# Mutating a minibinder against ribonuclease VapC

Our target was ribonuclease VapC from Acidimicrobiia.

Target sequence: MSLVLDASAAVELVLGRPGLARLLLGEELHVPAHFDVEVVAALRGVQIRGEASAEDVERARNAFRQVVVVRHWATLLVGRAWDLRDAITIQDGAYVALAEGLGCALVTTDVRLERSASGLVPIVTPDS

Starting binder sequence: DLFDDIEEAAEENADIEDMEELFDALQAFLAEYQAENEDPDVSEPEAIIYIMILVGRLFRRRRRR

Modelled complex:
Amino acid sequence: MSLVLDASAAVELVLGRPGLARLLLGEELHVPAHFDVEVVAALRGVQIRGEASAEDVERARNAFRQVVVVRHWATLLVGRAWDLRDAITIQDGAYVALAEGLGCALVTTDVRLERSASGLVPIVTPDS
Amino acid sequence: DLFDDIEEAAEENADIEDMEELFDALQAFLAEYQAENEDPDVSEPEAIIYIMILVGRLFRRRRRR
């Protein structure tokens, strides 16, 4: 089965959110090409805001290198992302467009993306 | 090392036919391992992701092929 993995969920996975790895178990994970930059930028933000130590962020970056994903070119996604621009950022719209194109759910921990993408694609969250 | 020990634990549990059950068994192995060893070179999230990938790979090959 396939899932689209949002950067927010990937960040929580590599920082050790309980139950998230089990949620993704056995799934083929798909992402737009800008995913890697978003994850690294988000991890930097986590450290700057003091939400995790420098050591924890370094270990999260190491864990991130192990996450296996299928990466998709933006040229396939930007047309639909543009159509959604009034409700969703272009960056987030690429994740929605990818999930629509693959006919699969989007995994996110970002409440704003969950809210804006609900009704367009199925949403999976790690809430127990 | 820890990753080699995780793979060995997976082989010792090759009779487990449920993917989530094997994942849970290896997560339990990891928890016991970490209680006995304070190794700063491998974090719990890193090891859990390794288990996730290993288990998923084993069952995709056995169940879908």

Every structure and binding outcome here was predicted by a model, and none was measured.

## Step 1: E44F

We began in the binder's third helix, where E44F replaced a glutamate that had no lasting contact with the target. The variant was predicted to bind less strongly than the starting design, which remained our template, the best design so far. Phenylalanine found no partner either, and binder Pro40 lost its backbone hydrogen bond to target Arg59, which may explain the decline.

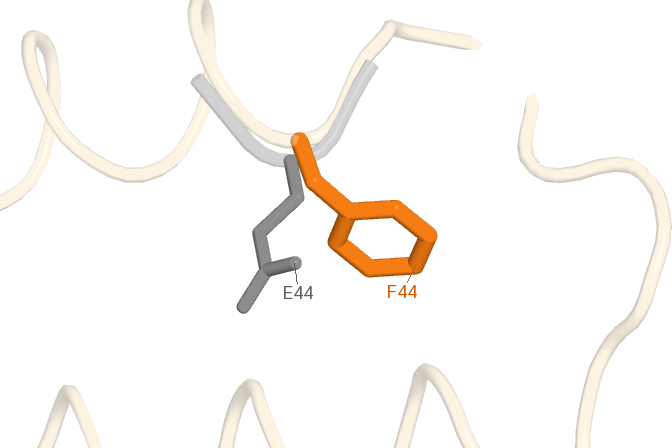
E44F, with the old side chain gray and the new one orange; target residues, blue in close-ups, are too distant to appear here. These views use one predicted model apiece and draw its polar contacts as dashes; some don't hold up in repeat predictions, and the text doesn't count them.

## Step 2: E20A

In helix 2, binder Glu20 lay against target Arg22 and formed a salt bridge with it. By prediction, E20A left the binder holding on about as tightly, so the template stayed. Alanine only grazed target Arg22 and Leu25. The salt bridge was apparently worth little, as is common for charge pairs that compete with water.

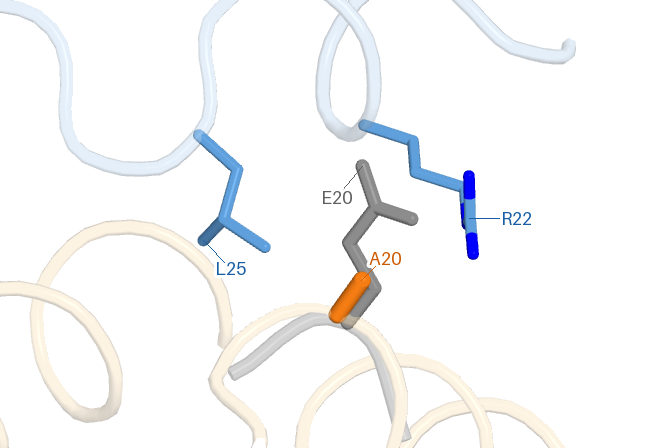
E20A beside target Arg22 and Leu25.

## Step 3: E20A and S43N

Next, E20A came paired with S43N, at a binder loop serine that rested on target Arg59. Following these mutations, predicted binding was greatly enhanced, and both entered the template.

Asn43 kept the contact and added a hydrogen bond to the backbone of Arg59. Binder Phe3 also met target Gln66, while binder Glu46 lost its backbone hydrogen bond to that residue. Since E20A alone had changed little, the gain probably came from asparagine, whose amide reaches farther than serine's hydroxyl.

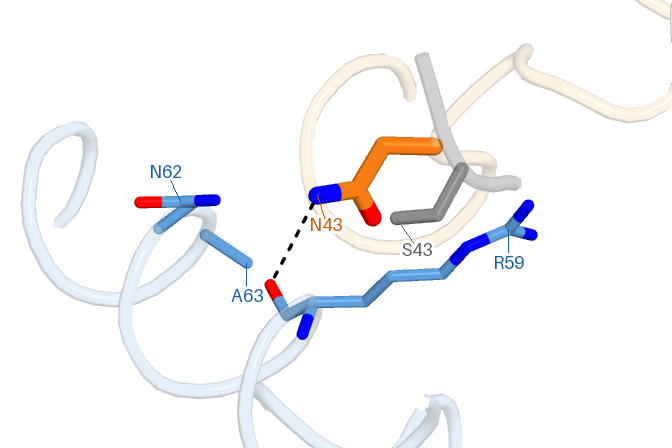
S43N with target Arg59, Asn62 and Ala63.

## Step 4: M52L

M52L changed a methionine in the binder's third helix that nestled against target Ala21, Leu24 and Leu25. In the model, this variant bound less strongly than the template. Leucine kept both target leucines but missed Ala21, and binder Phe3 left target Gln66. A flexible, unbranched chain may follow this nonpolar patch better.

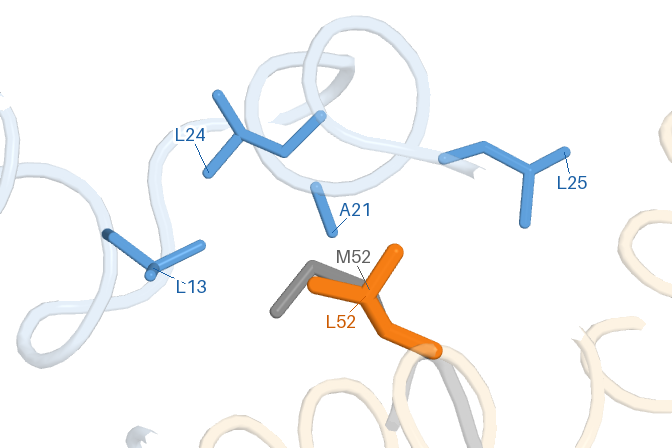
M52L among target Leu13, Ala21, Leu24 and Leu25.

## Step 5: I49V

One turn away, binder Ile49 touched target Leu13, Val14, Ala63, Gln66 and Val67. I49V, which removed a single carbon, was expected to leave the binder attached far less tightly. Valine no longer reached Val14 or Ala63. That looser fit seems to have outweighed a new hydrogen bond from binder Glu46 to target Gln66.

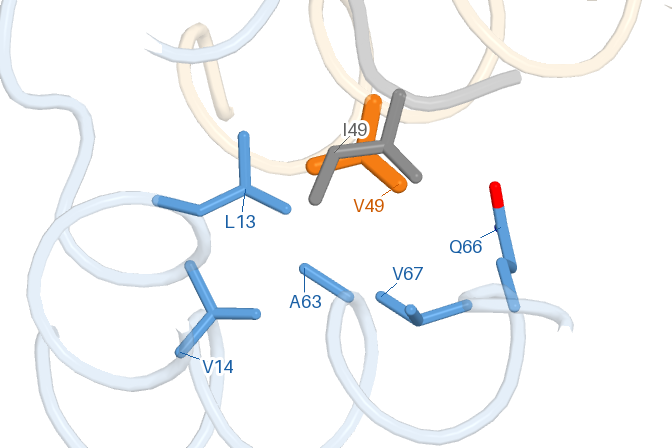
I49V with target Leu13, Val14, Ala63, Gln66 and Val67.

## Step 6: I48L

I48L altered the neighboring binder isoleucine, which only brushed target Ala21. Following this mutation, computed binding was sharply reduced. Yet leucine sat more fully against Ala21, and other contacts formed too. Binder Phe3 and Ile53 did lose target Gln66 and Val68, respectively, but the contacts do not clearly explain so large a drop.

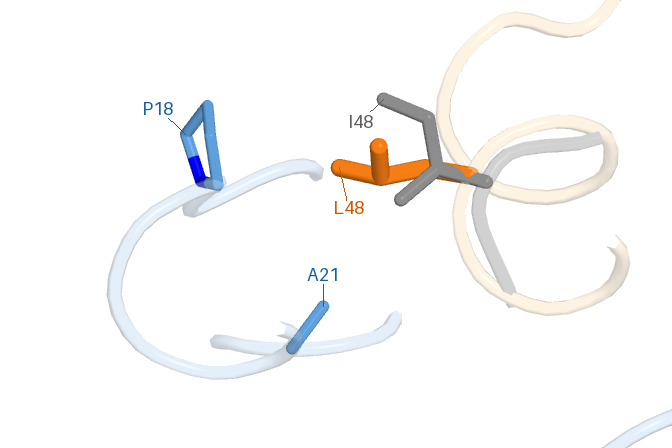
I48L near target Pro18 and Ala21.

## Step 7: M52P

M52P took us back to binder Met52 and its patch of target Ala21, Leu24 and Leu25. The variant was predicted to bind far less strongly than the template, and the model could not place it reliably. Proline lacks the backbone hydrogen that a helix needs, so it probably distorted helix 3 besides removing methionine's contacts.

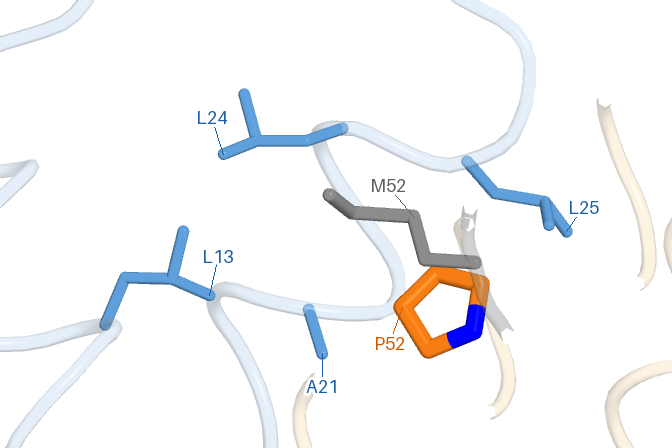
M52P with target Leu13, Ala21, Leu24 and Leu25.

## Step 8: A20I and F23Q

A20I and F23Q came together in helix 2, where binder Ala20 skimmed target Arg22 and Leu25, and binder Phe23 lay across both and target Ala21. According to the model, the pair left the binder holding on much less tightly. No trustworthy bound arrangement emerged. Trading an aromatic ring for a polar amide was a plausible cause, although neither mutation was tried alone.

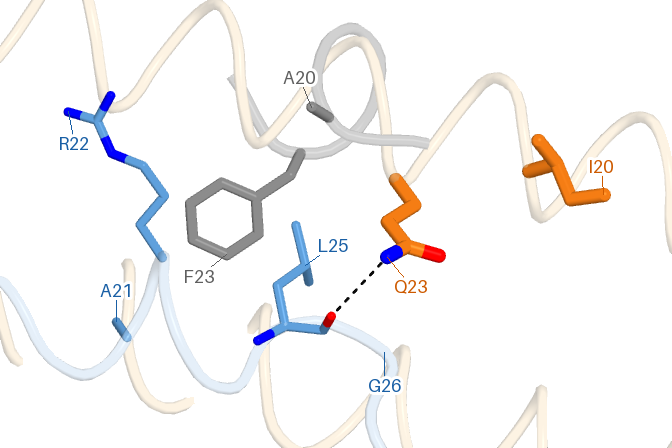
F23Q and A20I with target Ala21, Arg22, Leu25 and Gly26.

## Step 9: I48V and I49W

In helix 3, I48V shortened the binder residue at the fringe of target Ala21, while I49W enlarged the one set among target Leu13, Val14, Ala63, Gln66 and Val67. Following these mutations, predicted binding fell steeply, and the binder's position became uncertain. Tryptophan may have been too bulky for the site, though we cannot separate its effect from valine's.

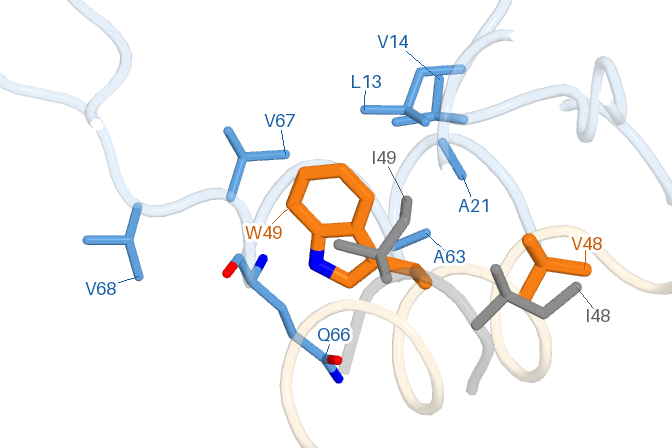
I49W and I48V with target residues including Leu13, Val14, Ala21, Ala63 and Val67.

## Step 10: F23N and E46N

F23N replaced the binder's ring on target Ala21, Arg22 and Leu25, and E46N replaced its helix 3 glutamate on target Ala63 and Gln66. This variant's computed binding was far weaker than the template's.

The binder sat differently. Its Asn23 made no persistent contact, while its Asn46 met target Val67 and Val68, hydrogen bonding to the latter's backbone. Losing the original side chains may have released the binder from its earlier position.

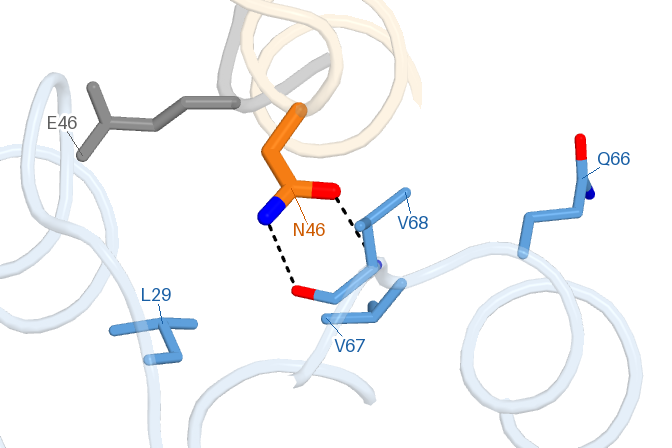
E46N, with the old binder laid onto the new pose, near target Leu29, Gln66, Val67 and Val68.

## Step 11: A20E and E46Y

A20E returned glutamate to the binder position skimming target Arg22 and Leu25, and E46Y put a ring where glutamate had touched target Ala63 and Gln66. Together they were expected to loosen binding.

Binder Glu20 regained its salt bridge, and binder Tyr46 added contact with target Asn62 and a hydrogen bond to Gln66. Binder Phe3, however, lost Gln66. Since alanine and glutamate had performed alike at position 20, tyrosine was the likelier cause.

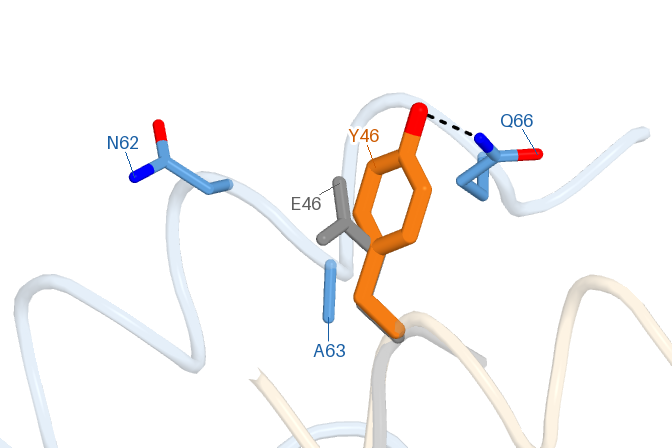
E46Y beside target Asn62, Ala63 and Gln66.

## Step 12: A20Y and R57K

A20Y and R57K changed binder residues with only glancing contacts: Ala20 by target Arg22 and Leu25, and Arg57, in helix 3, by target Val68. Following the pair, modelled binding was greatly reduced.

Tyrosine settled against Arg22 and Leu25, while lysine had no stable partner. Binder Phe3 lost target Gln66, and binder Ile53 lost target Val68. The interface may have loosened on that side, but either mutation could have been responsible.

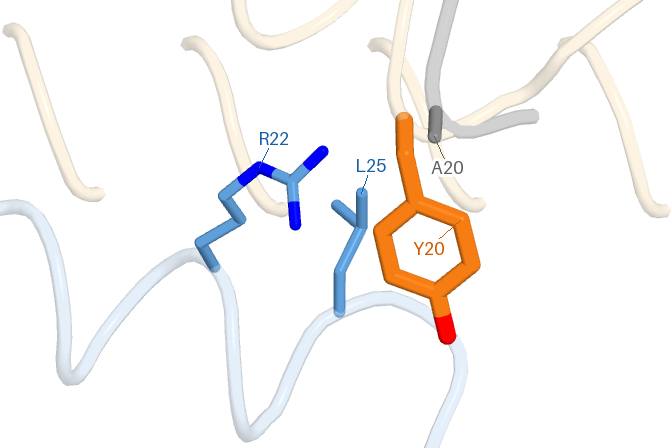
A20Y beside target Arg22 and Leu25.

## Step 13: F23Y

F23Y added a hydroxyl to the binder ring covering target Ala21, Arg22 and Leu25. The variant was predicted to bind about as strongly as the template, which kept phenylalanine. Tyrosine held Arg22 and Leu25 but not Ala21, suggesting that the ring's contact with those first two mattered most.

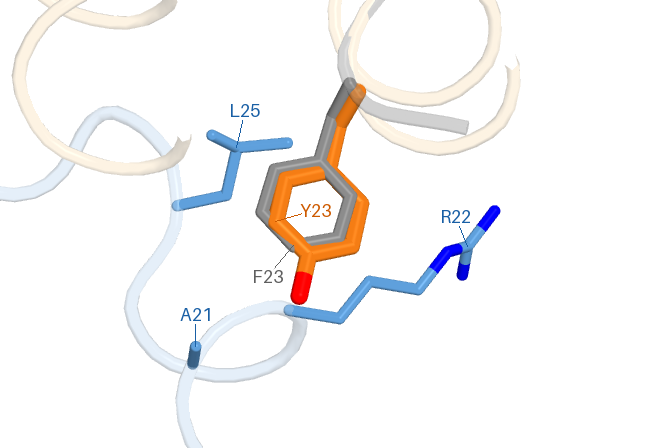
F23Y with target Ala21, Arg22 and Leu25.

## Step 14: E46Y

Now E46Y came alone, replacing the binder glutamate against target Ala63 and Gln66. By prediction, it left the binder less tightly bound. Tyrosine again reached target Asn62, but binder Phe3 lost Gln66, and binder Ile53 shifted from target Val68 to Gln66. The ring perhaps suited this polar surface less well than glutamate did.

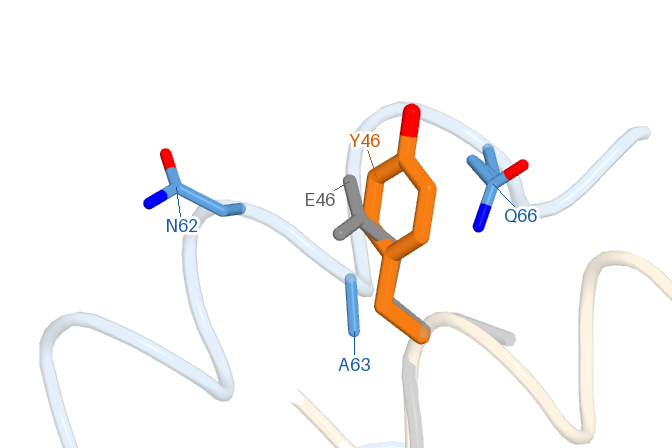
E46Y with target Asn62, Ala63 and Gln66.

## Step 15: E46K

E46K reversed the charge of that same glutamate on target Ala63 and Gln66. Following the mutation, computed binding was reduced. Lysine kept those contacts and hydrogen bonded to target Asn62, while binder Phe3 and Ile53 lost their target partners. The new bond apparently could not make up for those losses or the altered charge.

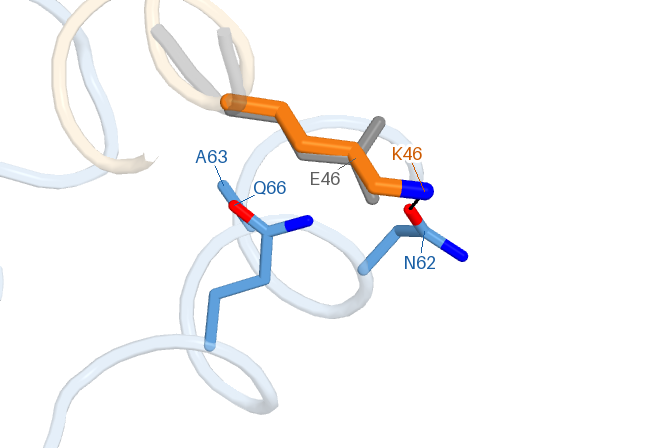
E46K beside target Asn62, Ala63 and Gln66.

## Step 16: I53V

Farther along helix 3, I53V trimmed the binder isoleucine resting on target Val68. The variant was predicted to bind more strongly than the template, and took its place. Valine still touched Val68, and binder Pro45 gained contact with target Leu15. The smaller side chain may have let the helix settle more comfortably.

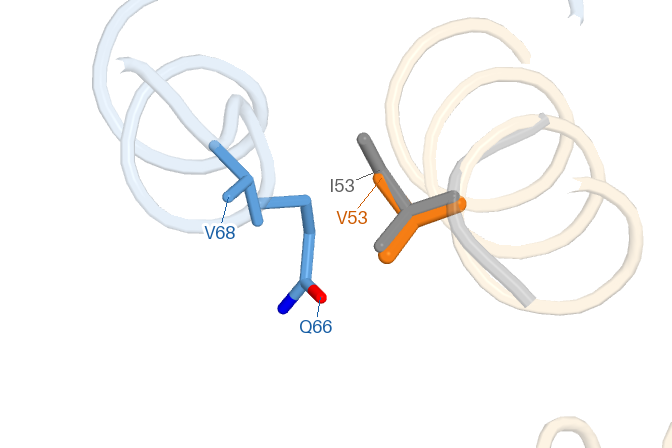
I53V near target Gln66 and Val68.

## Step 17: E46D

E46D kept the charge but shortened the binder side chain lying on target Ala63 and Gln66. In the model, this left the binder far less tightly bound. Aspartate still touched Ala63 and formed hydrogen bonds with Gln66, but no longer packed against it. Glutamate's reach therefore seemed important, though the contacts hardly account for the size of the loss.

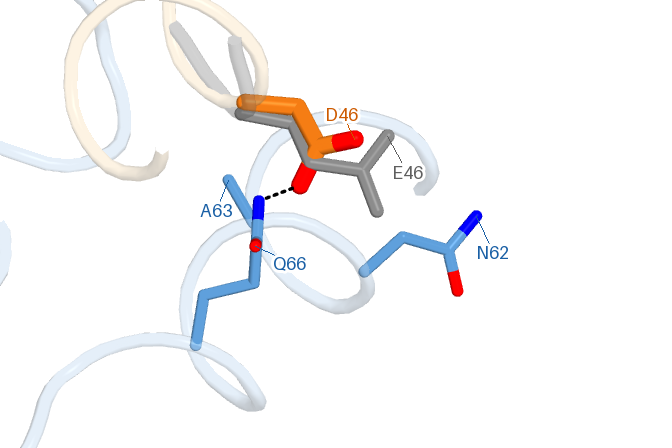
E46D with target Asn62, Ala63 and Gln66.

## Step 18: E46L

E46L put a nonpolar side chain where binder Glu46 met target Ala63 and Gln66. Following this mutation, predicted binding was reduced. Leucine added target Asn62, but binder Phe3 lost Gln66, and binder Pro45 traded target Leu15 for Val14. Taken together, the variants at position 46 suggested a preference for glutamate's combination of length and charge.

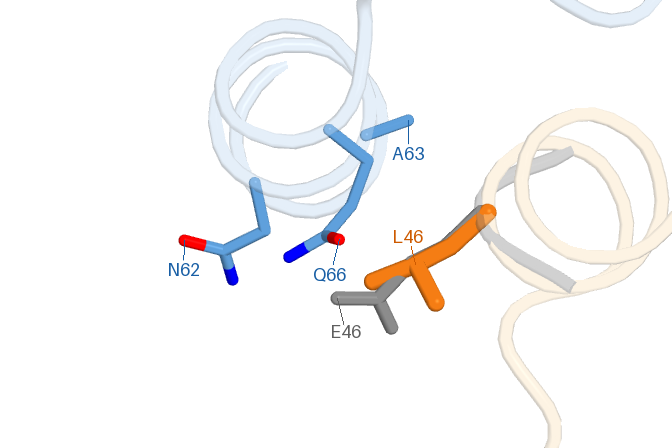
E46L beside target Asn62, Ala63 and Gln66.

## The design with E20A, S43N and I53V

The best design was the template from step 16, carrying E20A, S43N and I53V. It was predicted to bind far more strongly than the start, and its interface was modelled with confidence.

Final binder sequence: DLFDDIEEAAEENADIEDMAELFDALQAFLAEYQAENEDPDVNEPEAIIYIMVLVGRLFRRRRRR

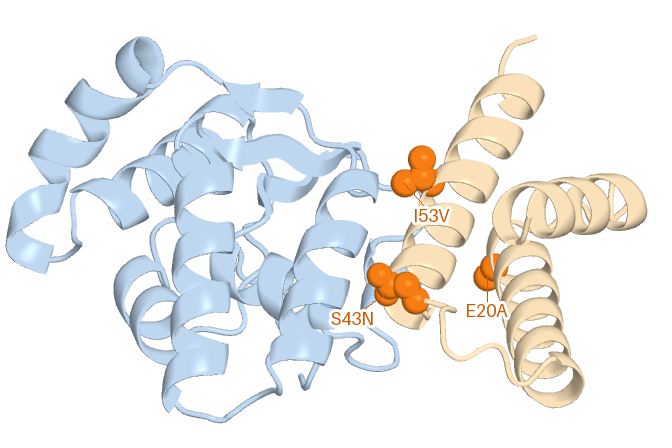
The final complex, with the target pale blue, the binder pale orange and the side chains that differ from the start as orange spheres.

So what did this target want? The predictions favored a closely fitted nonpolar center, with binder Ile49 against target Leu13, Val14, Ala63, Gln66 and Val67, and flexible binder Met52 across target Ala21, Leu24 and Leu25. They also favored an aromatic ring, phenylalanine or tyrosine, at binder position 23, over target Arg22 and Leu25.

Around that center, they preferred binder Asn43 bonding to the backbone of target Arg59, binder Glu46 on target Ala63 and Gln66, and compact binder Val53 on target Val68. The salt bridge from binder position 20 was dispensable.

They argued against shrinking position 49, putting leucine at 48, putting leucine or proline at 52, and replacing the glutamate at 46, even when that added hydrogen bonds. Polar amides at 23 and tryptophan at 49 also looked unfavorable, although we saw those only alongside other mutations.